Q: A glutamate sits among the alanines on a helical face of this target, a helicase associated domain protein from Streptomyces. How does a nanobody meet that surface?

Target sequence: QAPPQPAGRAARQKRQLDHGLAAVEAFRAREGHLDIRQRDTVTLDGEEFKVGQWLNNLRKRWDTLPEDHLQAVTAAGLTPLAQPAHPTSP

Starting nanobody: DVQLQESGGGSVQAGGSLTLSCTASGLTGDILRMGWYRQAPGKERELIATILSGGETVYKDSVQGRFIITRDNTGDNTKSTVTLQMNRLKPEDTAVYYCNTALISTSQETWGQGTRVTVSS

The predicted pose of the binder on its target:
Amino acid sequence: QAPPQPAGRAARQKRQLDHGLAAVEAFRAREGHLDIRQRDTVTLDGEEFKVGQWLNNLRKRWDTLPEDHLQAVTAAGLTPLAQPAHPTSP
Amino acid sequence: DVQLQESGGGSVQAGGSLTLSCTASGLTGDILRMGWYRQAPGKERELIATILSGGETVYKDSVQGRFIITRDNTGDNTKSTVTLQMNRLKPEDTAVYYCNTALISTSQETWGQGTRVTVSS
């Protein structure tokens, strides 16, 4: 059986979560709200980040998030279910 | 309980610079984010700049490249200080600037009392 994962893997996974949360904060700064749609993107440090796809993927695994990840995403204002966007948006 | 102490506001001419400071004390857990919002008269409060626990920074597009947020962690784990260097200020930057912090372990944000910044043409 493989040995337990080292503490560095957990830290890398948390940094990856924090990078996505930075993209969420960038969206909030640009738009003034957190109604992030699947195709939405933001610029983070001069590069495009597909924040909509990131959030969609986060929601698919929401029920299995580690407790510290769950606390962080909840504190950032994210929810396990998308709220319906207004249908008339272009 | 988290307490925020703000400083640094004032009046400057367009093109000038100001530095805002915010110290959070009474920290009992990891900070999710710390930064500034601003509110101009008759407008809603808007996010200007924030720094996340991992050191990543986020800016409103209109201040990107002019404002610089940094965090200075002194040797006291119960305190954290962020500064906002505001360069090439414009009259539209006139607002009350509020320090804001959120801990990962809570659902509530903590807000400062506000620091007025006035930029005259």

A: Numbering runs sequentially along each chain, without an antibody scheme. That glutamate, the target's E25, forms a salt bridge with the binder's R33, which also lies near the like-charged target R28. In CDR2, L52 rests on target L21 and A22, V58 on A22, E25 and A26, and E56 hydrogen-bonds to H19. L32 in CDR1 covers target A75 and A76, I104 in CDR3 meets Q71 and A72, and framework L47 touches A29. All structures and effects on binding here are computed predictions, not measurements.

Q: S53N+E56P: keep or toss, binding-wise?

A: Either; predicted binding is about the same, so the starting design remains the running best. S53 only grazed target D18, while proline cannot offer E56's hydrogen bond to H19. The variant has no reliable pose, however, so the tie says little about either position.

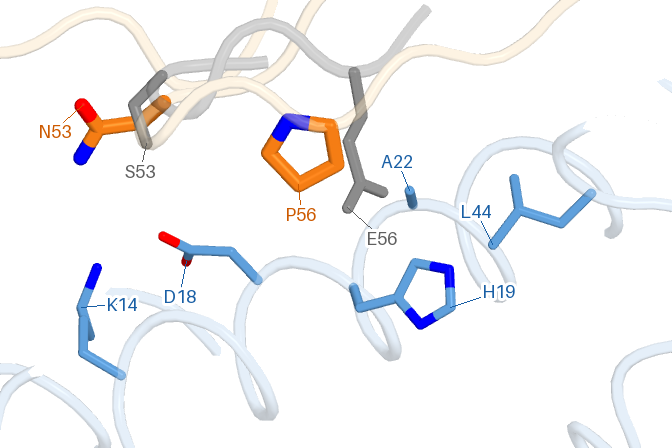
E56P and S53N near target D18, H19 and A22, with old side chains gray, new ones orange and target residues blue. Throughout, dashed lines are the polar contacts of just the one model drawn; a bond that most other predictions lack is treated as absent in the text.

Q: What happens to binding in the L32Y+I104L variant?

A: It likely goes up a lot, and this becomes the running best. Y32 keeps leucine's contacts with target A75 and A76, reaches L21 and hydrogen-bonds to E25, as suits a broad ring with a polar tip. L104 meets Q71 and A72 just as isoleucine did. In the framework, L47 gains target R28 and K60 bonds to the A29 backbone, while E56 stops packing on H19. The tyrosine is a plausible cause, but this round cannot separate the changes.

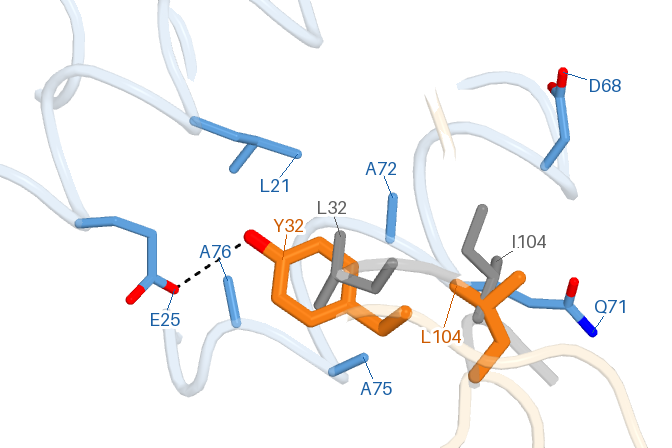
L32Y and I104L with target L21, E25, Q71, A72, A75 and A76.

Q: Is L52H+S107V likely to be harmful to binding?

A: Yes, likely very harmful. L52 lay against target L21, A22 and E25; histidine keeps A22 and hydrogen-bonds to E25 but leaves L21. V107 presses on Q71 and A75, where serine hardly touched the target. The pose shifts, and despite new contacts from the binder's R33 and S53, Y32 loses both target alanines and L47 loses R28. The added bonds apparently cannot repay the lost packing.

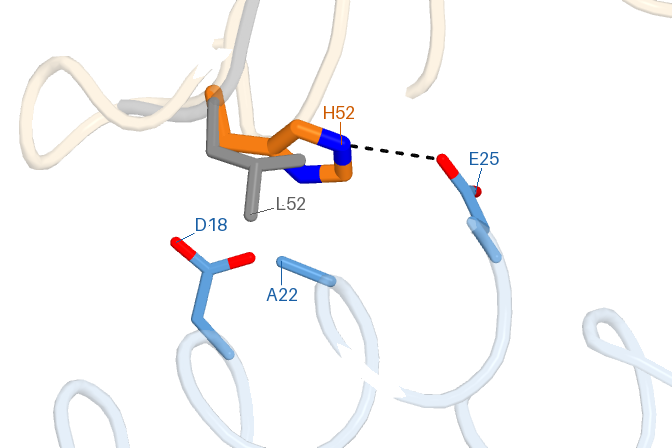
L52H near target D18, A22 and E25, with the old binder laid onto the new pose.

Q: Does Y32R+T50H+G54S compromise recognition of the target?

A: Yes, predicted recognition suffers badly, and no dependable pose emerges. Arginine replaces the ring covering target L21, A75 and A76, histidine adds bulk where T50 met E25, and serine replaces a glycine skimming D18. A charge on that nonpolar patch may be costly, though any of the three could contribute.

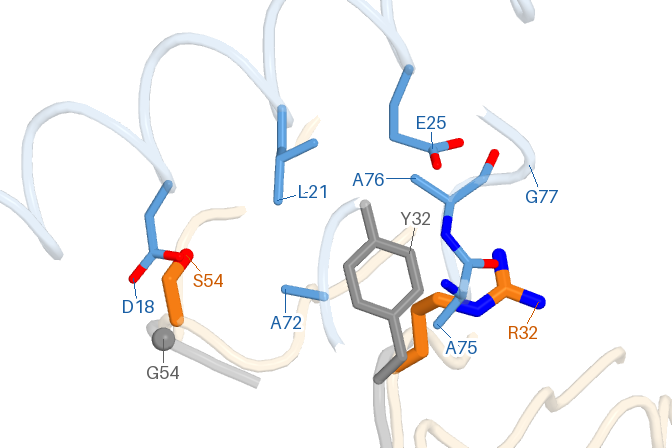
Y32R and G54S near target D18, L21, E25, A75 and A76, with the variant laid onto the earlier design's pose.

Q: Imagine a version that differs from the running best only by Y32N+E56D. How would its affinity compare?

A: Much lower predicted affinity, with no trustworthy pose. Asparagine is probably too short and polar to span the tyrosine's patch. Aspartate keeps E56's negative charge, which lay near target D45, but has less reach for the bond to H19.

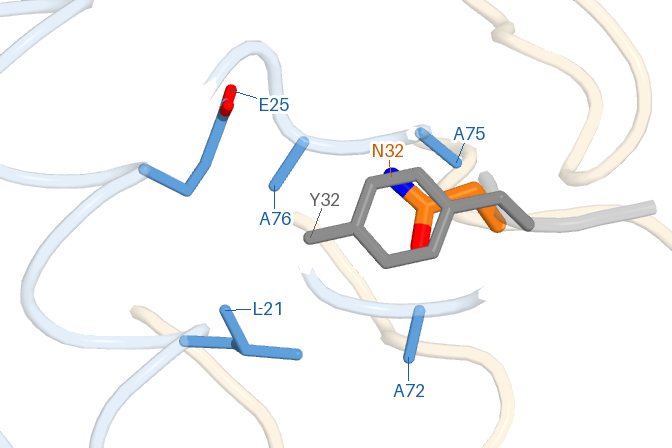
Y32N with target L21, E25, A72, A75 and A76.

Q: Is binding worse or better with L52H+E56M+L104Q?

A: Far worse, by prediction, and the pose is uncertain. Two leucines that packed around target A22 and A72 turn polar, while methionine cannot reproduce E56's bond to H19. Lost nonpolar contact is a reasonable guess at the cause.

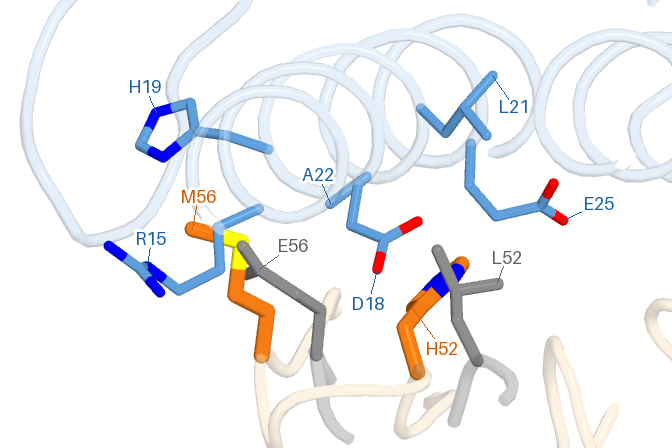
E56M and L52H near target D18, H19, L21, A22 and E25.

Q: L52Y+L104V: keep or toss?

A: Toss; predicted binding falls steeply, leaving no reliable pose. Tyrosine may crowd the space L52 filled beside target L21 and A22, and valine may fall short of Q71 and A72. Hydrophobic character alone does not seem sufficient.

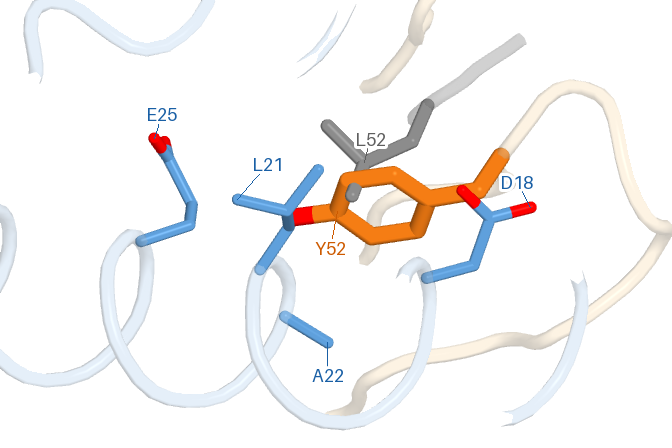
L52Y with target D18, L21, A22 and E25.

Q: What happens to binding with L103R?

A: It likely goes down. Leucine and arginine both merely brush target A75, so local contacts do not explain it. Farther off, E56 regains packing on H19, but L47 loses R28 and K60 loses its bond to A29, suggesting an indirect effect on how the binder sits.

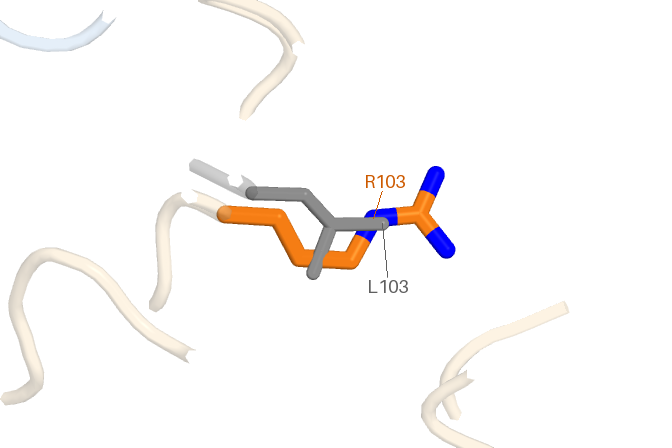
L103R, with no target residue close enough to be drawn.

Q: Is L104I+S107L likely to be harmful?

A: Yes, likely harmful. Back to isoleucine, position 104 keeps target Q71 but trades A72 for A75, which L107 also packs against. Y32's bond to E25 and K60's bond to A29 both disappear. Extra bulk around A75 may nudge the binder out of place.

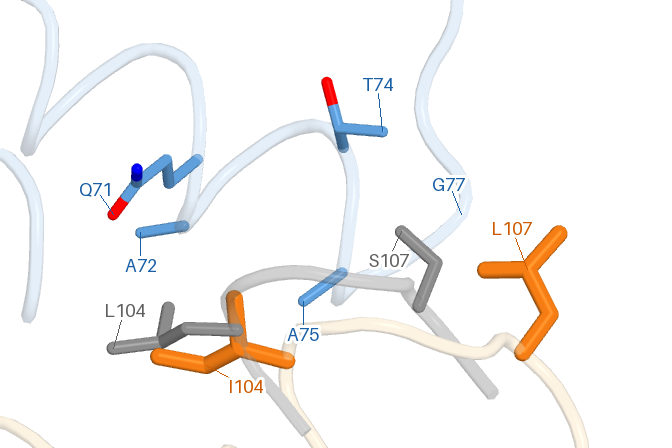
L104I and S107L with target Q71, A72, T74 and A75.

Q: Does T57I compromise recognition?

A: No, predicted recognition improves, and T57I joins the running best. Neither threonine nor isoleucine makes steady contact with the target, and R33 actually loses its salt bridge with E25. The contacts leave this gain unexplained.

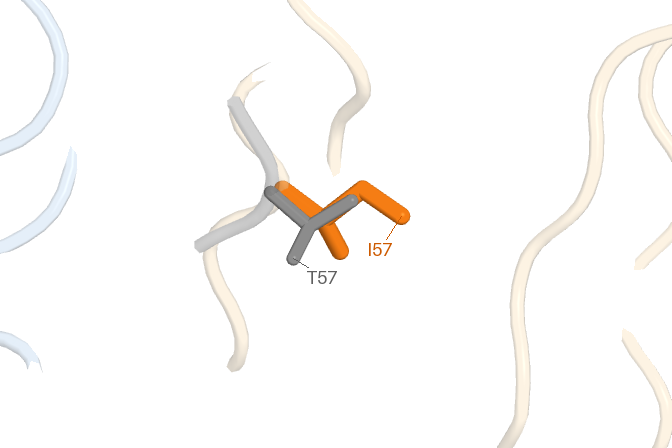
T57I, with no target residue near enough to be shown.

Q: Imagine the running best with only Y32F+L103R added. How would its affinity compare?

A: It is expected to be far lower. Phenylalanine holds target A75 and A76 but lets go of L21, and R103 again just grazes A75. R33's salt bridge and E56's packing on H19 return, while the L47 contact with R28 and the K60 bond to A29 go. L103R alone caused those same framework losses, so the missing hydroxyl cannot take all the blame.

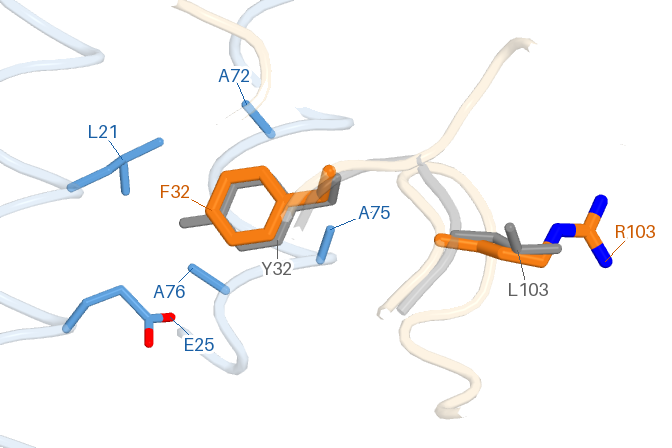
Y32F and L103R, with target L21, E25, A72, A75 and A76.

Q: Is binding worse or better with G54V+V58L+L103A?

A: Much worse in the prediction, with no settled pose. V58 fitted against target A22, E25 and A26, where leucine may be too long. Valine also adds bulk to the glycine position near D18, and alanine trims a residue at the edge of A75. Their shares are unknown.

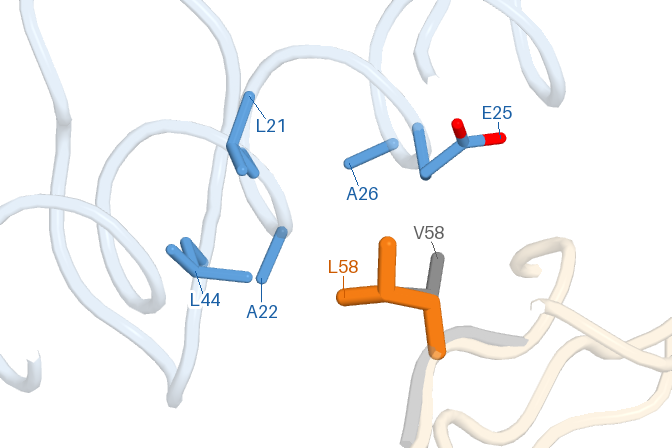
V58L near target A22, E25 and A26, with the variant laid onto the earlier design's pose.

Q: S107A: keep or toss?

A: Either; predicted binding is essentially unaffected, and the running best stays as it is. Both small side chains only skim target T74 and A75, so the serine hydroxyl seems to contribute little.

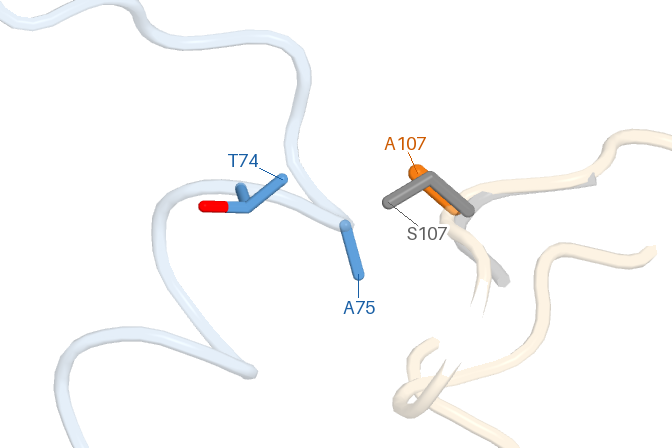
S107A beside target T74 and A75.

Q: What happens to binding in the T50M+L52S+L104Y variant?

A: It likely drops sharply, and no pose is convincing. Serine removes most of the side chain that covered target L21, A22 and E25. Methionine and tyrosine demand more room where T50 met E25 and L104 met A72. A gap, crowding or both could be responsible.

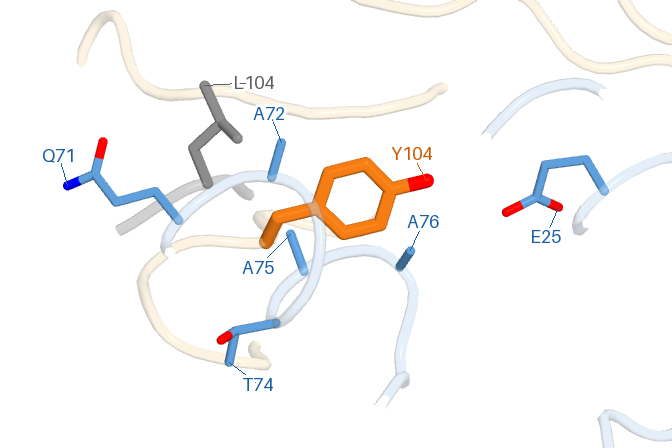
L104Y near target Q71, A72, T74 and A75, with the variant laid onto the earlier design's pose.

Q: Is E56N+A102V+S107A likely to be harmful?

A: No, likely beneficial, and all three enter the running best. N56 still packs on target A22, swaps the H19 bond for one to the D18 backbone, and removes a negative charge near D45. V102 packs on A75, which alanine scarcely reached, although L52 loses L21. A107 stays peripheral and was neutral alone, so the gain probably comes from E56N, A102V or both.

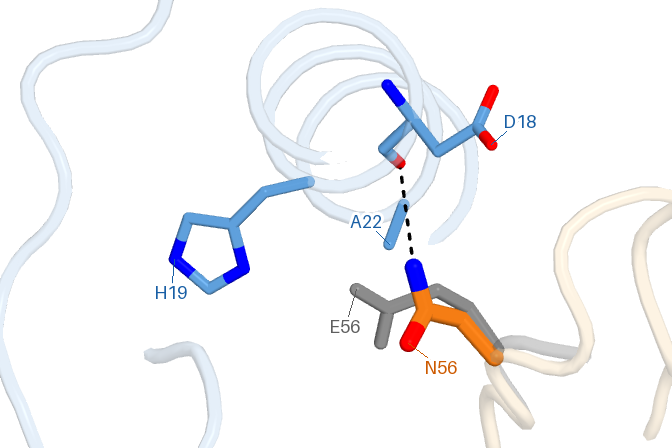
E56N with target D18, H19 and A22.

Q: Does V58W+L104Q compromise recognition?

A: Yes, severely, according to the prediction. Tryptophan keeps target A26 and reaches A29, but abandons A22 and E25. Q104 retains leucine's partners, Q71 and A72. The pose shifts, breaking the N56 and K60 bonds to the target backbone and L47's contact with R28. The large ring may be prying the surfaces apart.

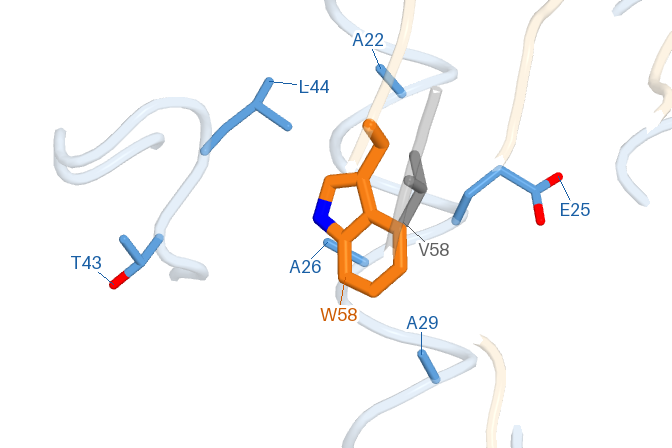
V58W with target A22, E25, A26 and A29.

Q: Imagine a version that differs from the running best only by R33Y. How would its affinity compare?

A: Lower predicted affinity. The change removes a like charge near target R28, but Y33 finds no steady contact. Its neighbor Y32 gains a bond to E25 while losing L21 and A72. Perhaps arginine helps position that ring, and the packing is worth more than the bond.

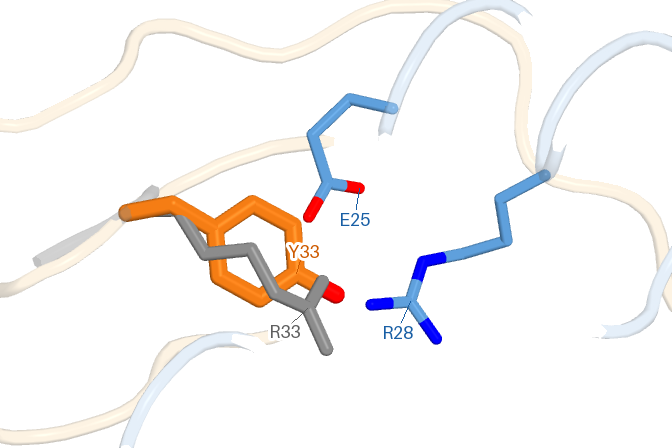
R33Y near target E25 and R28.

Q: Is binding worse or better with Y32D+S105T?

A: Predicted to be far worse. Tyrosine covered target L21, A72, A75 and A76; aspartate keeps only A75 and brings a negative charge toward E25. Position 105 just brushes Q71 either way. R33 and L52 pick up contacts, but L47 and K60 lose packing on R28 and A29. Losing the ring is the likelier cause.

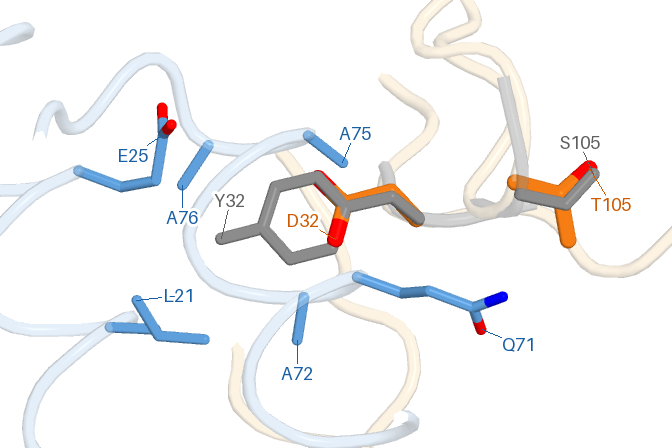
Y32D and S105T with target L21, E25, Q71, A72, A75 and A76.

Q: Which design comes out best overall?

A: The one carrying L32Y+E56N+T57I+A102V+I104L+S107A. It has a confidently modelled interface and is predicted to bind far better than the starting nanobody.

Final sequence: DVQLQESGGGSVQAGGSLTLSCTASGLTGDIYRMGWYRQAPGKERELIATILSGGNIVYKDSVQGRFIITRDNTGDNTKSTVTLQMNRLKPEDTAVYYCNTVLLSTAQETWGQGTRVTVSS

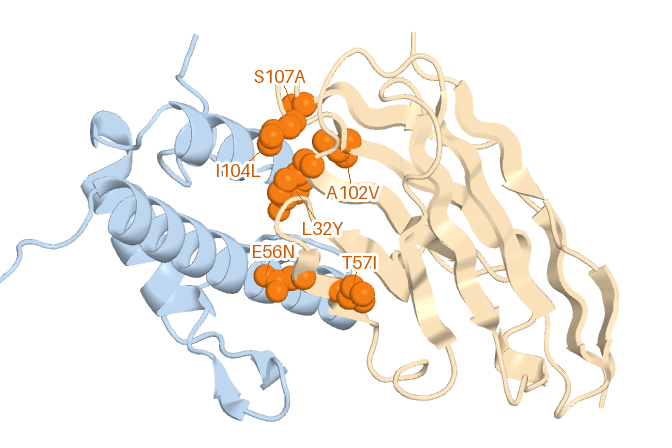
The whole final complex, with the target pale blue, the binder pale orange and side chains that differ from the start as orange spheres.

Q: What does this target want from a binder?

A: The predictions favor close nonpolar packing on its alanine-rich helices, with hydrogen bonds at the edges. At binder position 32 they favor tyrosine, spanning target L21, A72, A75 and A76. Medium aliphatic side chains fill out the interface: L52 and V58 around target A22 and E25, V102 on A75, and L104 on Q71 and A72. Neutral N56 bonds to the target's D18 backbone, while framework L47 and K60 hold the R28 and A29 end. I57 helps without a steady contact, and position 107 tolerates serine or alanine.

The predictions argue against charged or short polar residues at 32, polar or aromatic replacements at 52 and 104, and extra bulk at 58 or 107, though all of these came paired with other changes. L103R and R33Y are each unfavorable alone. A new bond to target E25 is no guarantee of better predicted binding, especially when it comes at the cost of the surrounding packing.